# A nanobody against a SUKH-4 immunity protein

The target was a bacterial immunity protein of the SUKH-4 family. Its binding site was mostly helical, with a few loop residues, and mixed hydrophobic side chains with charged ones.

Target sequence: MEIAKKTLQMVREHLPPSGTKIGEYVFLGSDDLWIGTVGSLRPFVTVAEDRWPMGDGFLLIVMTDGPVYIAELDSNDTVAKLDDYNTLDLRQDNLVAYCAADFPKFMEIMRLYTIALETNPNPDDVFDKKGYERLKKAETMLRQQIEKIDSRAVEDMNGFWSTIIEEFGSGMW

Starting nanobody (VHH): QLQLVESGGGLVQAGGSMRLSCAASRNIENAVLGWHRQAPGKQRELVAKITRTTTDYADSVKGRFTISRDNTKNTVYLQMNSLKVEDTAVYYCAAADRDENRVYWGQGTQVTVSS

Predicted complex (target, then binder):
């Protein structure tokens, strides 16, 4: 708890409204944030979840040493979420995607994505010739903007942001 | 330079099933594929779309229609079940090809649902 106090404060300063979505992830409220560890050493704060009925799923986590990752919950880690989350220790291989160098940068990228959605409100434009040209141009611009903030965030074409950007350019939102 | 050819349309009784096929002249793995339909006197509307990983459906067909693809055959399908008279339309295949940044359309196939 003490180790993550500065990260909790920083997260609360940047946290979007409870229930805000990015992809399938739903952001937690300020009072619902919780802490875990990776390898019994590296504390993290969970800020959003994509949870399935069986208790497995994915977490958006902010490491106390900076980076933001997606962590996959193992089917063998289907523990009760309530009181046991504070003691959940993930393995390093539960971390399946890098998202950003820190949470402020994650939220800056998210703001850029939100602006892109607002300026391109019709996902079915993908099948209109001129609409598709606009959407592909918007995808390219968004990728370039993200790369300027954090080039690693879009380096893996199968990564978290690259997948979201591709879905945006494909009219899948 | 992508050609799309629809097939499988025809006459079917209400409550019946029909499968449409759309054969592409080359690889479509990196394309957004869609089925559209146009009933007489109506605007063309999206029925279903598919990417490498995700599908989406118009509310009017959700649960009755299924879009799928076979990349080894360069073909996209529309399985239509529990057909209704209001499904009567010309059905069009479309592709937004991400490699060429171009949109292509097929010529359409007629589906007629009789009561």
């Amino acid at each position: 708890m003490e180790i993550a106090k500065k990260t909790l404060q920083m997260v609360r300063e940047h946290l979007p409204p409870s229930g805000t979505k990015i992809g399938e992830y739903v952001f937690l409220g300020s009072d619902d944030l919780w802490i875990g560890t990776v390898g019994s050493l590296r504390p993290f704060v969970t800020v959003a979840e994509d949870r399935w009925p069986m208790g497995d799923g994915f977490l958006l986590i902010v490491m106390t040493d900076g980076p933001v990752y997606i962590a996959e919950l193992d089917s063998n880690d289907t523990v009760a979420k309530l009181d046991d989350y504070n003691t959940l220790d993930l393995r390093q291989d539960n971390l399946v995607a890098y998202c950003a160098a820190d949470f402020p940068k994650f939220m800056e990228i998210m703001r850029l994505y939100t602006i892109a959605l607002e300026t391109n409100p019709n996902p079915d434009d993908v099948f209109d010739k001129k609409g598709y040209e606009r959407l592909k141009k918007a995808e390219t611009m968004l990728r370039q903007q993200i790369e300027k903030i954090d080039s690693r965030a879009v380096e893996d074409m199968n990564g978290f942001w690259s997948t979201i950007i591709e879905e945006f350019g494909s009219g899948m939102w | 330079q992508l050609q799309l050819v629809e097939s499988g349309g025809g006459l079917v009784q209400a409550g019946g099933s029909m499968r449409l096929s759309c054969a592409a002249s080359r690889n479509i793995e990196n394309a957004v594929l869609g089925w559209h339909r146009q009933a007489p006197g109506k605007q063309r509307e999206l029925v279903a779309k598919i990417t490498r990983t995700t599908t989406d459906y118009a509310d009017s067909v959700k649960g009755r229609f299924t879009i799928s693809r076979d990349n080894t055959k360069n073909t996209v399908y529309l399985q239509m079940n529990s057909l209704k008279v209001e499904d009567t339309a010309v059905y069009y295949c479309a592709a937004a090809d991400r490699d060429e940044n171009r949109v292509y359309w097929g010529q359409g196939t007629q589906v007629t649902v009789s009561s």

Residues are numbered sequentially along each chain, without an antibody numbering scheme. All structures and outcomes below were computed, and none was tested by experiment.

In the starting model, binder V32 in CDR1, framework H36 and L46, K49 in CDR2, and A94 and V103 in CDR3 surrounded target F127. CDR2 also reached target D124, E166 and M172, while CDR3 lay against target Y132. Each mutant was made from, and compared with, the best design up to that point, called the template.

## CDR3 along target Y132 and K136

The first mutant carried N101V, and its predicted affinity was severely compromised. Binder N101 had only grazed target Y132 and K136, yet with valine the nanobody could not be placed reliably. Such light contacts did not explain so large a loss.

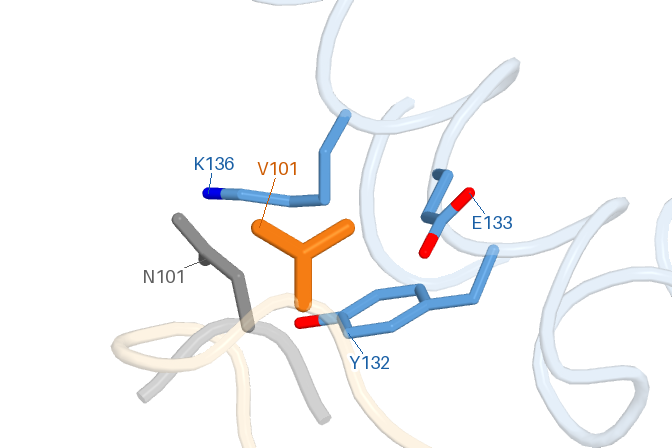
N101V laid onto the template's pose, with the old side chain gray, the new one orange, and target Y132, E133 and K136 blue. Each close-up shows one of several predicted models, with close polar atoms joined by dashes; the text goes by what most predictions agree on, which may be fewer bonds.

With R98L, the modelled grip on the target loosened greatly. Binder R98 had formed a salt bridge with target E139 and a hydrogen bond to target S170, despite lying near the positive target K136. Leucine could supply neither bond, which may be why no dependable pose emerged.

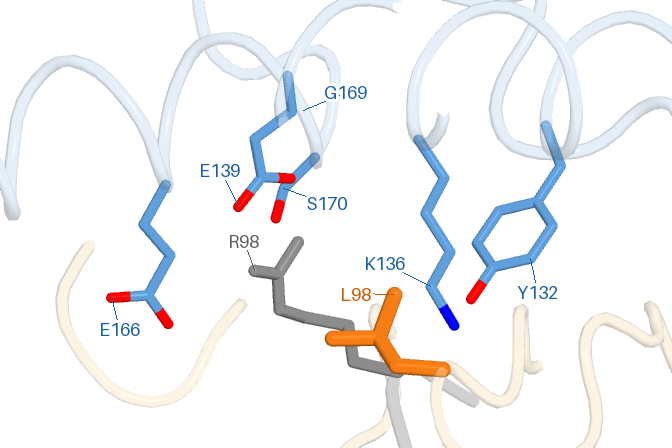
R98L with target Y132, K136, E139, E166 and S170.

For A96P together with N101I, the predicted outcome was a large loss of affinity. Binder A96 had rested against target Y132, with N101 at the margin, and the mutant's position on the target was uncertain. Proline may have distorted CDR3 by restricting its backbone, but neither edit was tried alone.

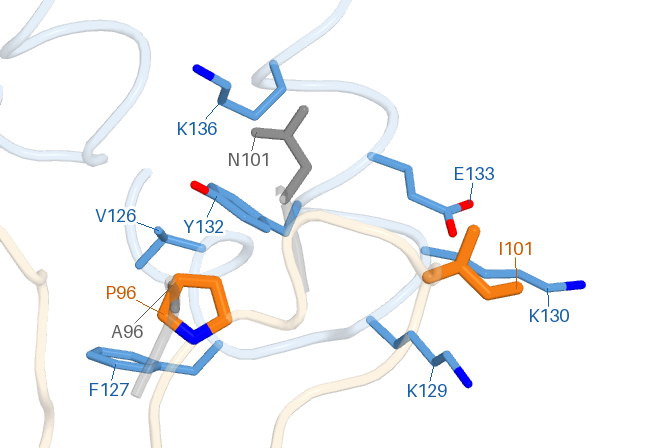
A96P and N101I laid onto the template's pose, near target V126, F127, Y132, E133 and K136.

## CDR1 and CDR2 around target F127 and M172

The prediction for G34K put its effect on binding as strongly unfavorable. Binder G34 had just brushed target F127, and the mutant had no trustworthy pose. A long, charged lysine probably fitted poorly beside an already enclosed aromatic ring.

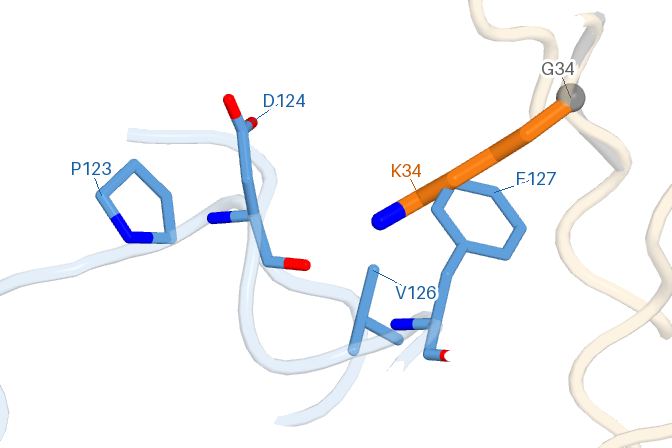
G34K laid onto the template's pose, near target P123, D124, V126 and F127.

Predicted affinity for T51F was greatly improved. Binder T51 had touched target M172, whereas phenylalanine spread across target E166, S170 and M172, probably filling space that threonine left open. Binder R98 also gained a salt bridge with target E166, although binder D56 came close to the like-charged target D124. This mutant became the template.

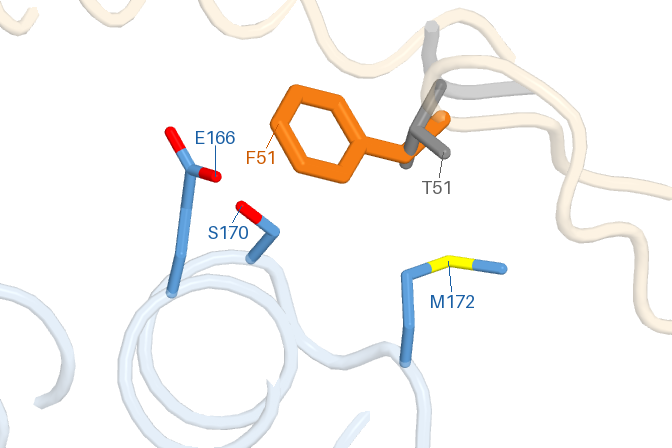
T51F with target E166, S170 and M172.

The computed grip of the K49V mutant loosened sharply. Binder K49 had made a salt bridge with target D124, hydrogen-bonded to the backbone of target G171, and lain against target F127 and M172. Valine had neither the charge nor the reach for these jobs, a likely reason that no convincing complex was found.

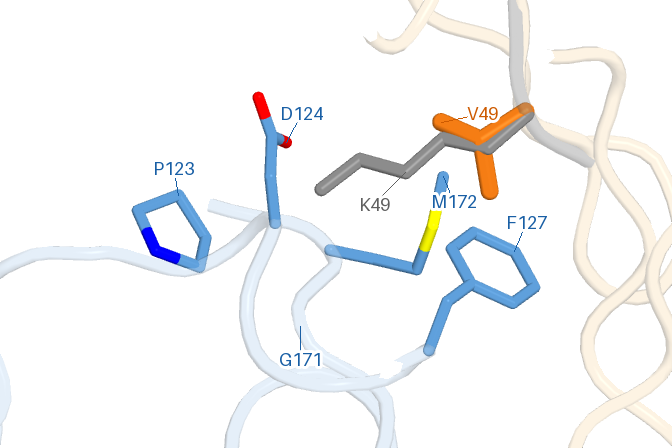
K49V laid onto the template's pose, near target D124, F127, G171 and M172.

## The rim and center of the CDR2 and CDR3 surface

For R102M, the predicted outcome was a loss of affinity. Binder R102 had made only glancing contact with target Y132, while methionine lay against target E166 and E167. The nanobody had adopted a different pose, so these contacts were not simply additions to the old interface.

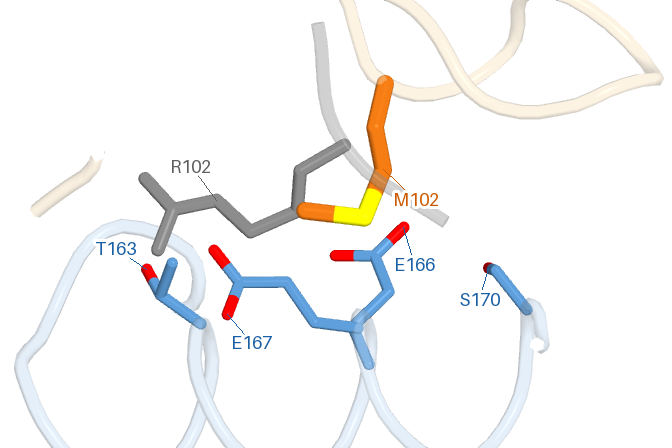
R102M with the old binder laid onto the new pose, near target T163, E166, E167 and S170.

The expected effect of T55P with R98L on binding was strongly unfavorable. Binder position 55 lost its faint contact with target M172, and binder T54 lost a hydrogen bond to target E167. Leucine 98 settled against target Y132 but gave up the salt bridges to target E139 and E166 and the hydrogen bond to target S170. This agreed with the earlier R98L result, though proline may have added to the damage.

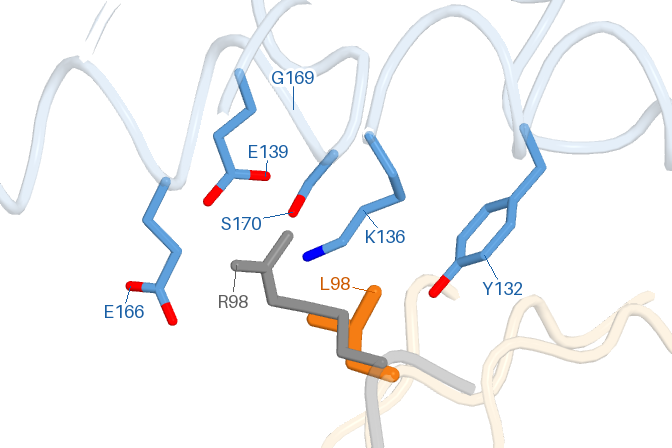
R98L from the double mutant, with target Y132, K136, E139, E166 and S170.

Predicted affinity for A94F was badly compromised. Binder A94 had sat directly against target F127, and the mutant could not be positioned with confidence. A space suited to a methyl group probably had no room for a ring.

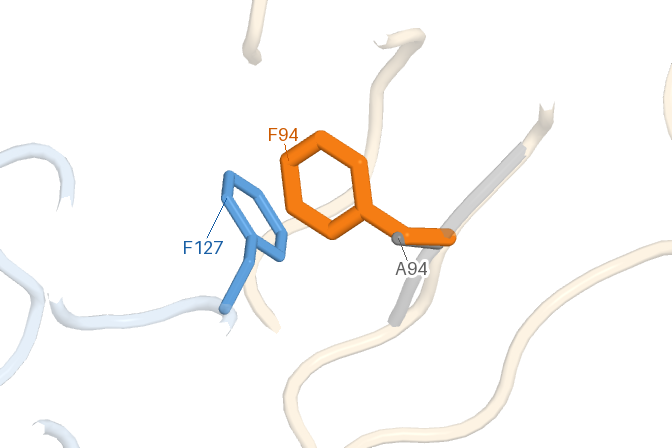
A94F laid onto the template's pose, beside target F127.

With K49S, the modelled grip became far looser. No reliable pose remained, as with valine. Serine was polar, but presumably too short to replace lysine's bonds to target D124 and G171 or its packing against target F127 and M172.

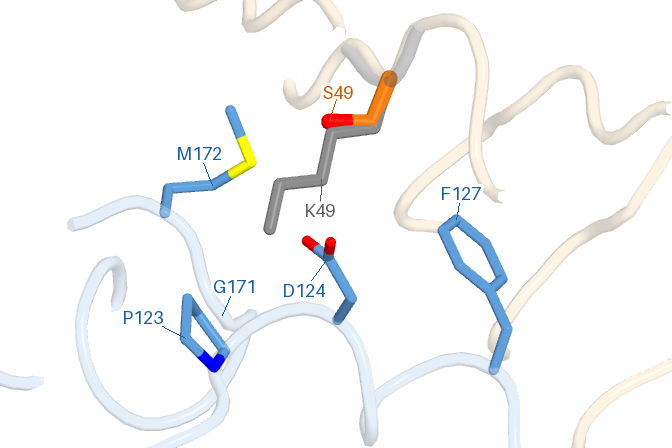
K49S laid onto the template's pose, near target D124, F127, G171 and M172.

## CDR3 beside target K129 and Y132

For R102E, the predicted outcome was a gain of affinity. Where arginine had skimmed target Y132, glutamate formed a salt bridge with target K129, and binder N101 gained a hydrogen bond to target K136. A negative charge apparently suited this lysine-bearing stretch better than arginine or methionine did. R102E joined T51F in the template.

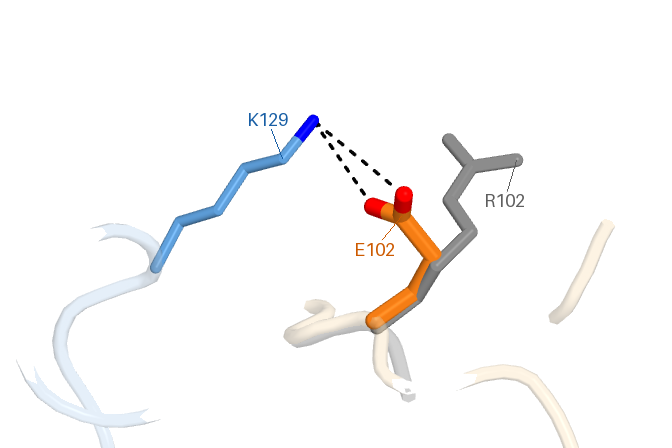
R102E with target K129.

The prediction for D97G gave a strongly unfavorable effect on binding. Binder D97 had scarcely met target Y132, whereas glycine made a backbone hydrogen bond to it, and binder H36 gained a hydrogen bond to target D125. However, binder V32 left target V126, and target D124 lost both its packing with binder L46 and its salt bridge with binder K49. Those losses seemed to outweigh the new bonds.

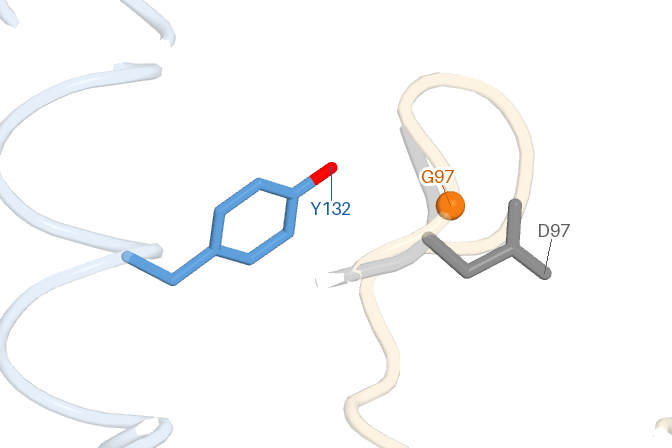
D97G with target Y132.

Computed affinity for D97W was severely compromised. Tryptophan made the same backbone bond to target Y132, binder H36 and L46 engaged target D125, and the same contacts with target V126 and D124 disappeared. Since the smallest and largest residues caused similar shifts, aspartate probably helped hold CDR3 in a shape that seated the rest of the nanobody.

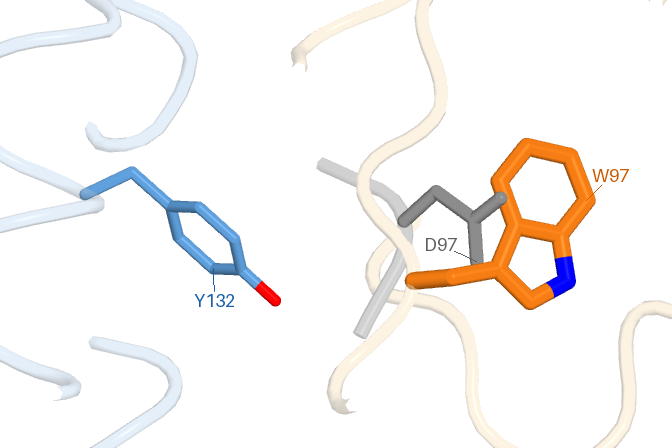
D97W with target Y132.

## The flanks at target E167 and K136

With T54R and N101I together, the predicted grip tightened. Binder T54 had hydrogen-bonded to target E167 and touched target M172, while arginine lay along E167 and formed a salt bridge with it. Isoleucine 101 exchanged a hydrogen bond to target K136 for packing against target Y132, E133 and K136. The backbones of binder D97 and R98 also gained hydrogen bonds to target Y132, and R98 gained one to the backbone of target E166.

Both edits entered the template, and neither could be credited alone. The earlier losses with N101V and with A96P plus N101I cautioned against assuming that position 101 simply preferred hydrophobic residues.

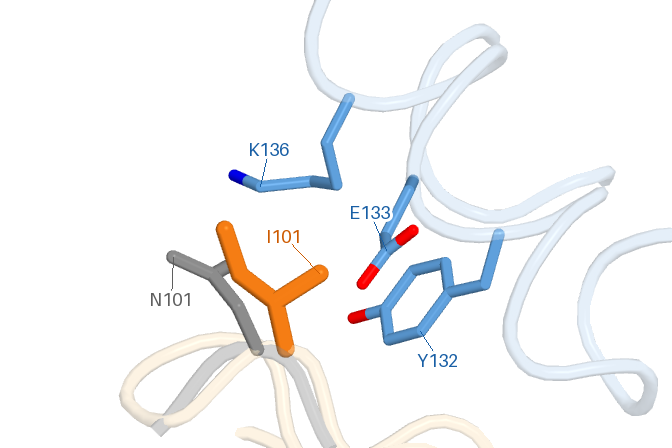
N101I with target Y132, E133 and K136.

For R54V, the predicted outcome was essentially no change in affinity. Valine lost the salt bridge with target E167 but still lay against that residue and also reached target M172, while binder R98 lost its salt bridge with target E166. Packing may have compensated for charge pairing, so arginine seemed dispensable at position 54. The template kept R54.

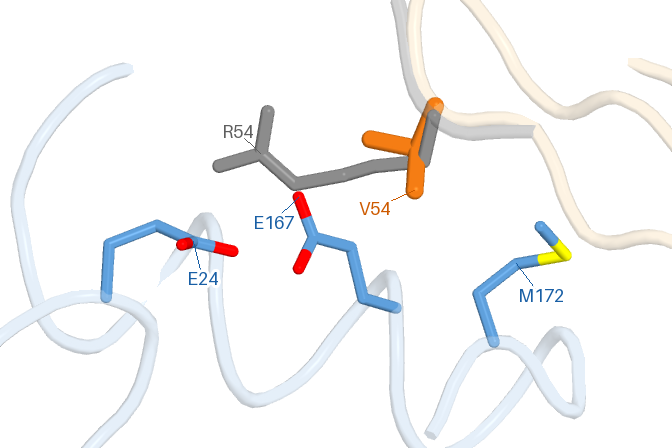
R54V with target E24, E167 and M172.

## CDR2 and CDR1 at target D124, F127 and M172

The modelled effect of K49E on binding was strongly unfavorable. Of lysine's contacts, glutamate kept only the one with target M172, and its charge probably repelled target D124. Binder W105 picked up target F127, but binder A96 left target V126 and binder R98 lost its bond to the backbone of target E166.

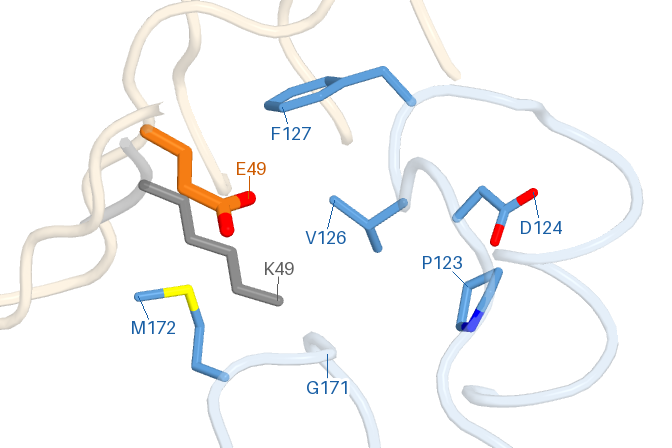
K49E with target D124, V126, F127, G171 and M172.

Predicted affinity for T55V was about unaltered. Threonine and the similarly shaped valine both merely grazed target M172, suggesting that the hydroxyl contributed little. The template kept T55.

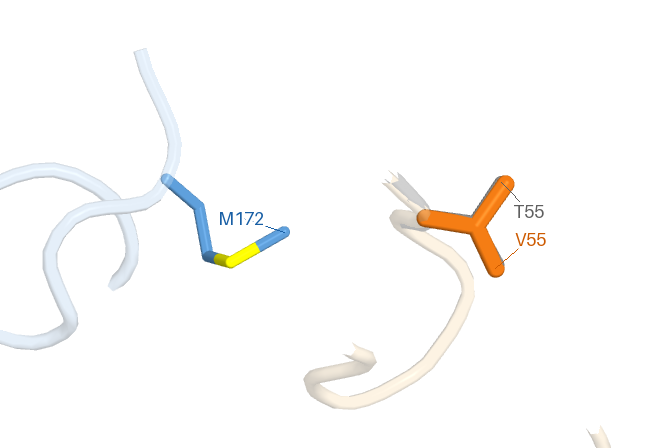
T55V with target M172.

The computed grip of the G34V mutant loosened. Valine pressed against target F127, which glycine had hardly reached, and the backbone of binder I101 gained a hydrogen bond to target K129. But binder V32 lost target V126 and F127, and binder L46 also lost that ring. The added bulk apparently won its contact at its neighbors' expense, and the edit was not kept.

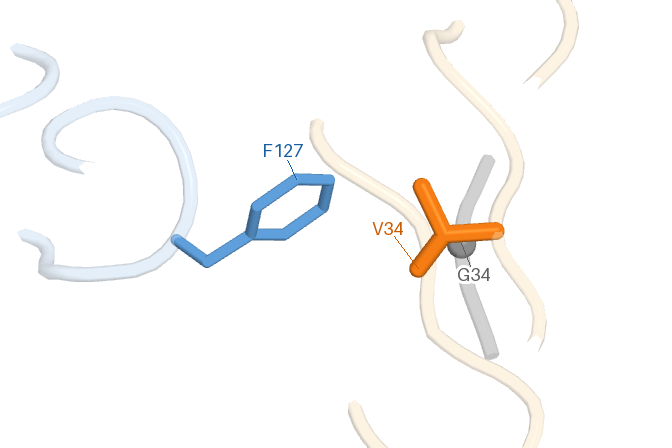
G34V with target F127.

## What the target favored

The best design carried T51F, T54R, N101I and R102E. It was predicted to bind far better than the starting nanobody, and its interface was modelled with confidence.

Best design: QLQLVESGGGLVQAGGSMRLSCAASRNIENAVLGWHRQAPGKQRELVAKIFRTRTDYADSVKGRFTISRDNTKNTVYLQMNSLKVEDTAVYYCAAADRDEIEVYWGQGTQVTVSS

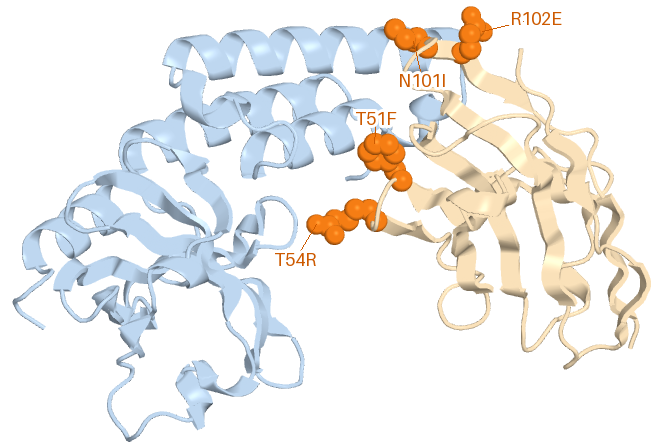
The whole complex, with the target pale blue, the binder pale orange, and side chains that differ from the start as orange spheres.

The predictions favored a close-fitting pocket for target F127, lined by binder V32, H36, L46, K49, A94, A96 and V103, with small residues kept at positions 34 and 94. Two long, positive binder side chains appeared to anchor the interface: K49 at target D124 and G171, and R98 at target E139, E166 and S170. Binder R52 also paired with target E166, though it was never varied.

Around this core, the models favored an aromatic ring at binder position 51, across target E166, S170 and M172, and an acidic residue at binder position 102, opposite target K129. Binder I101 was favored when introduced with R54, after which valine served about equally at position 54. Position 55 accepted threonine or valine.

The predictions argued against adding bulk at binder positions 34 or 94, shortening K49 or reversing its charge, and replacing R98 with leucine. Prolines at 55 and 96 appeared only in losing double mutants, so their own cost stayed uncertain. The models also favored keeping binder D97, whose replacement disturbed distant contacts even though its side chain made little contact with the target.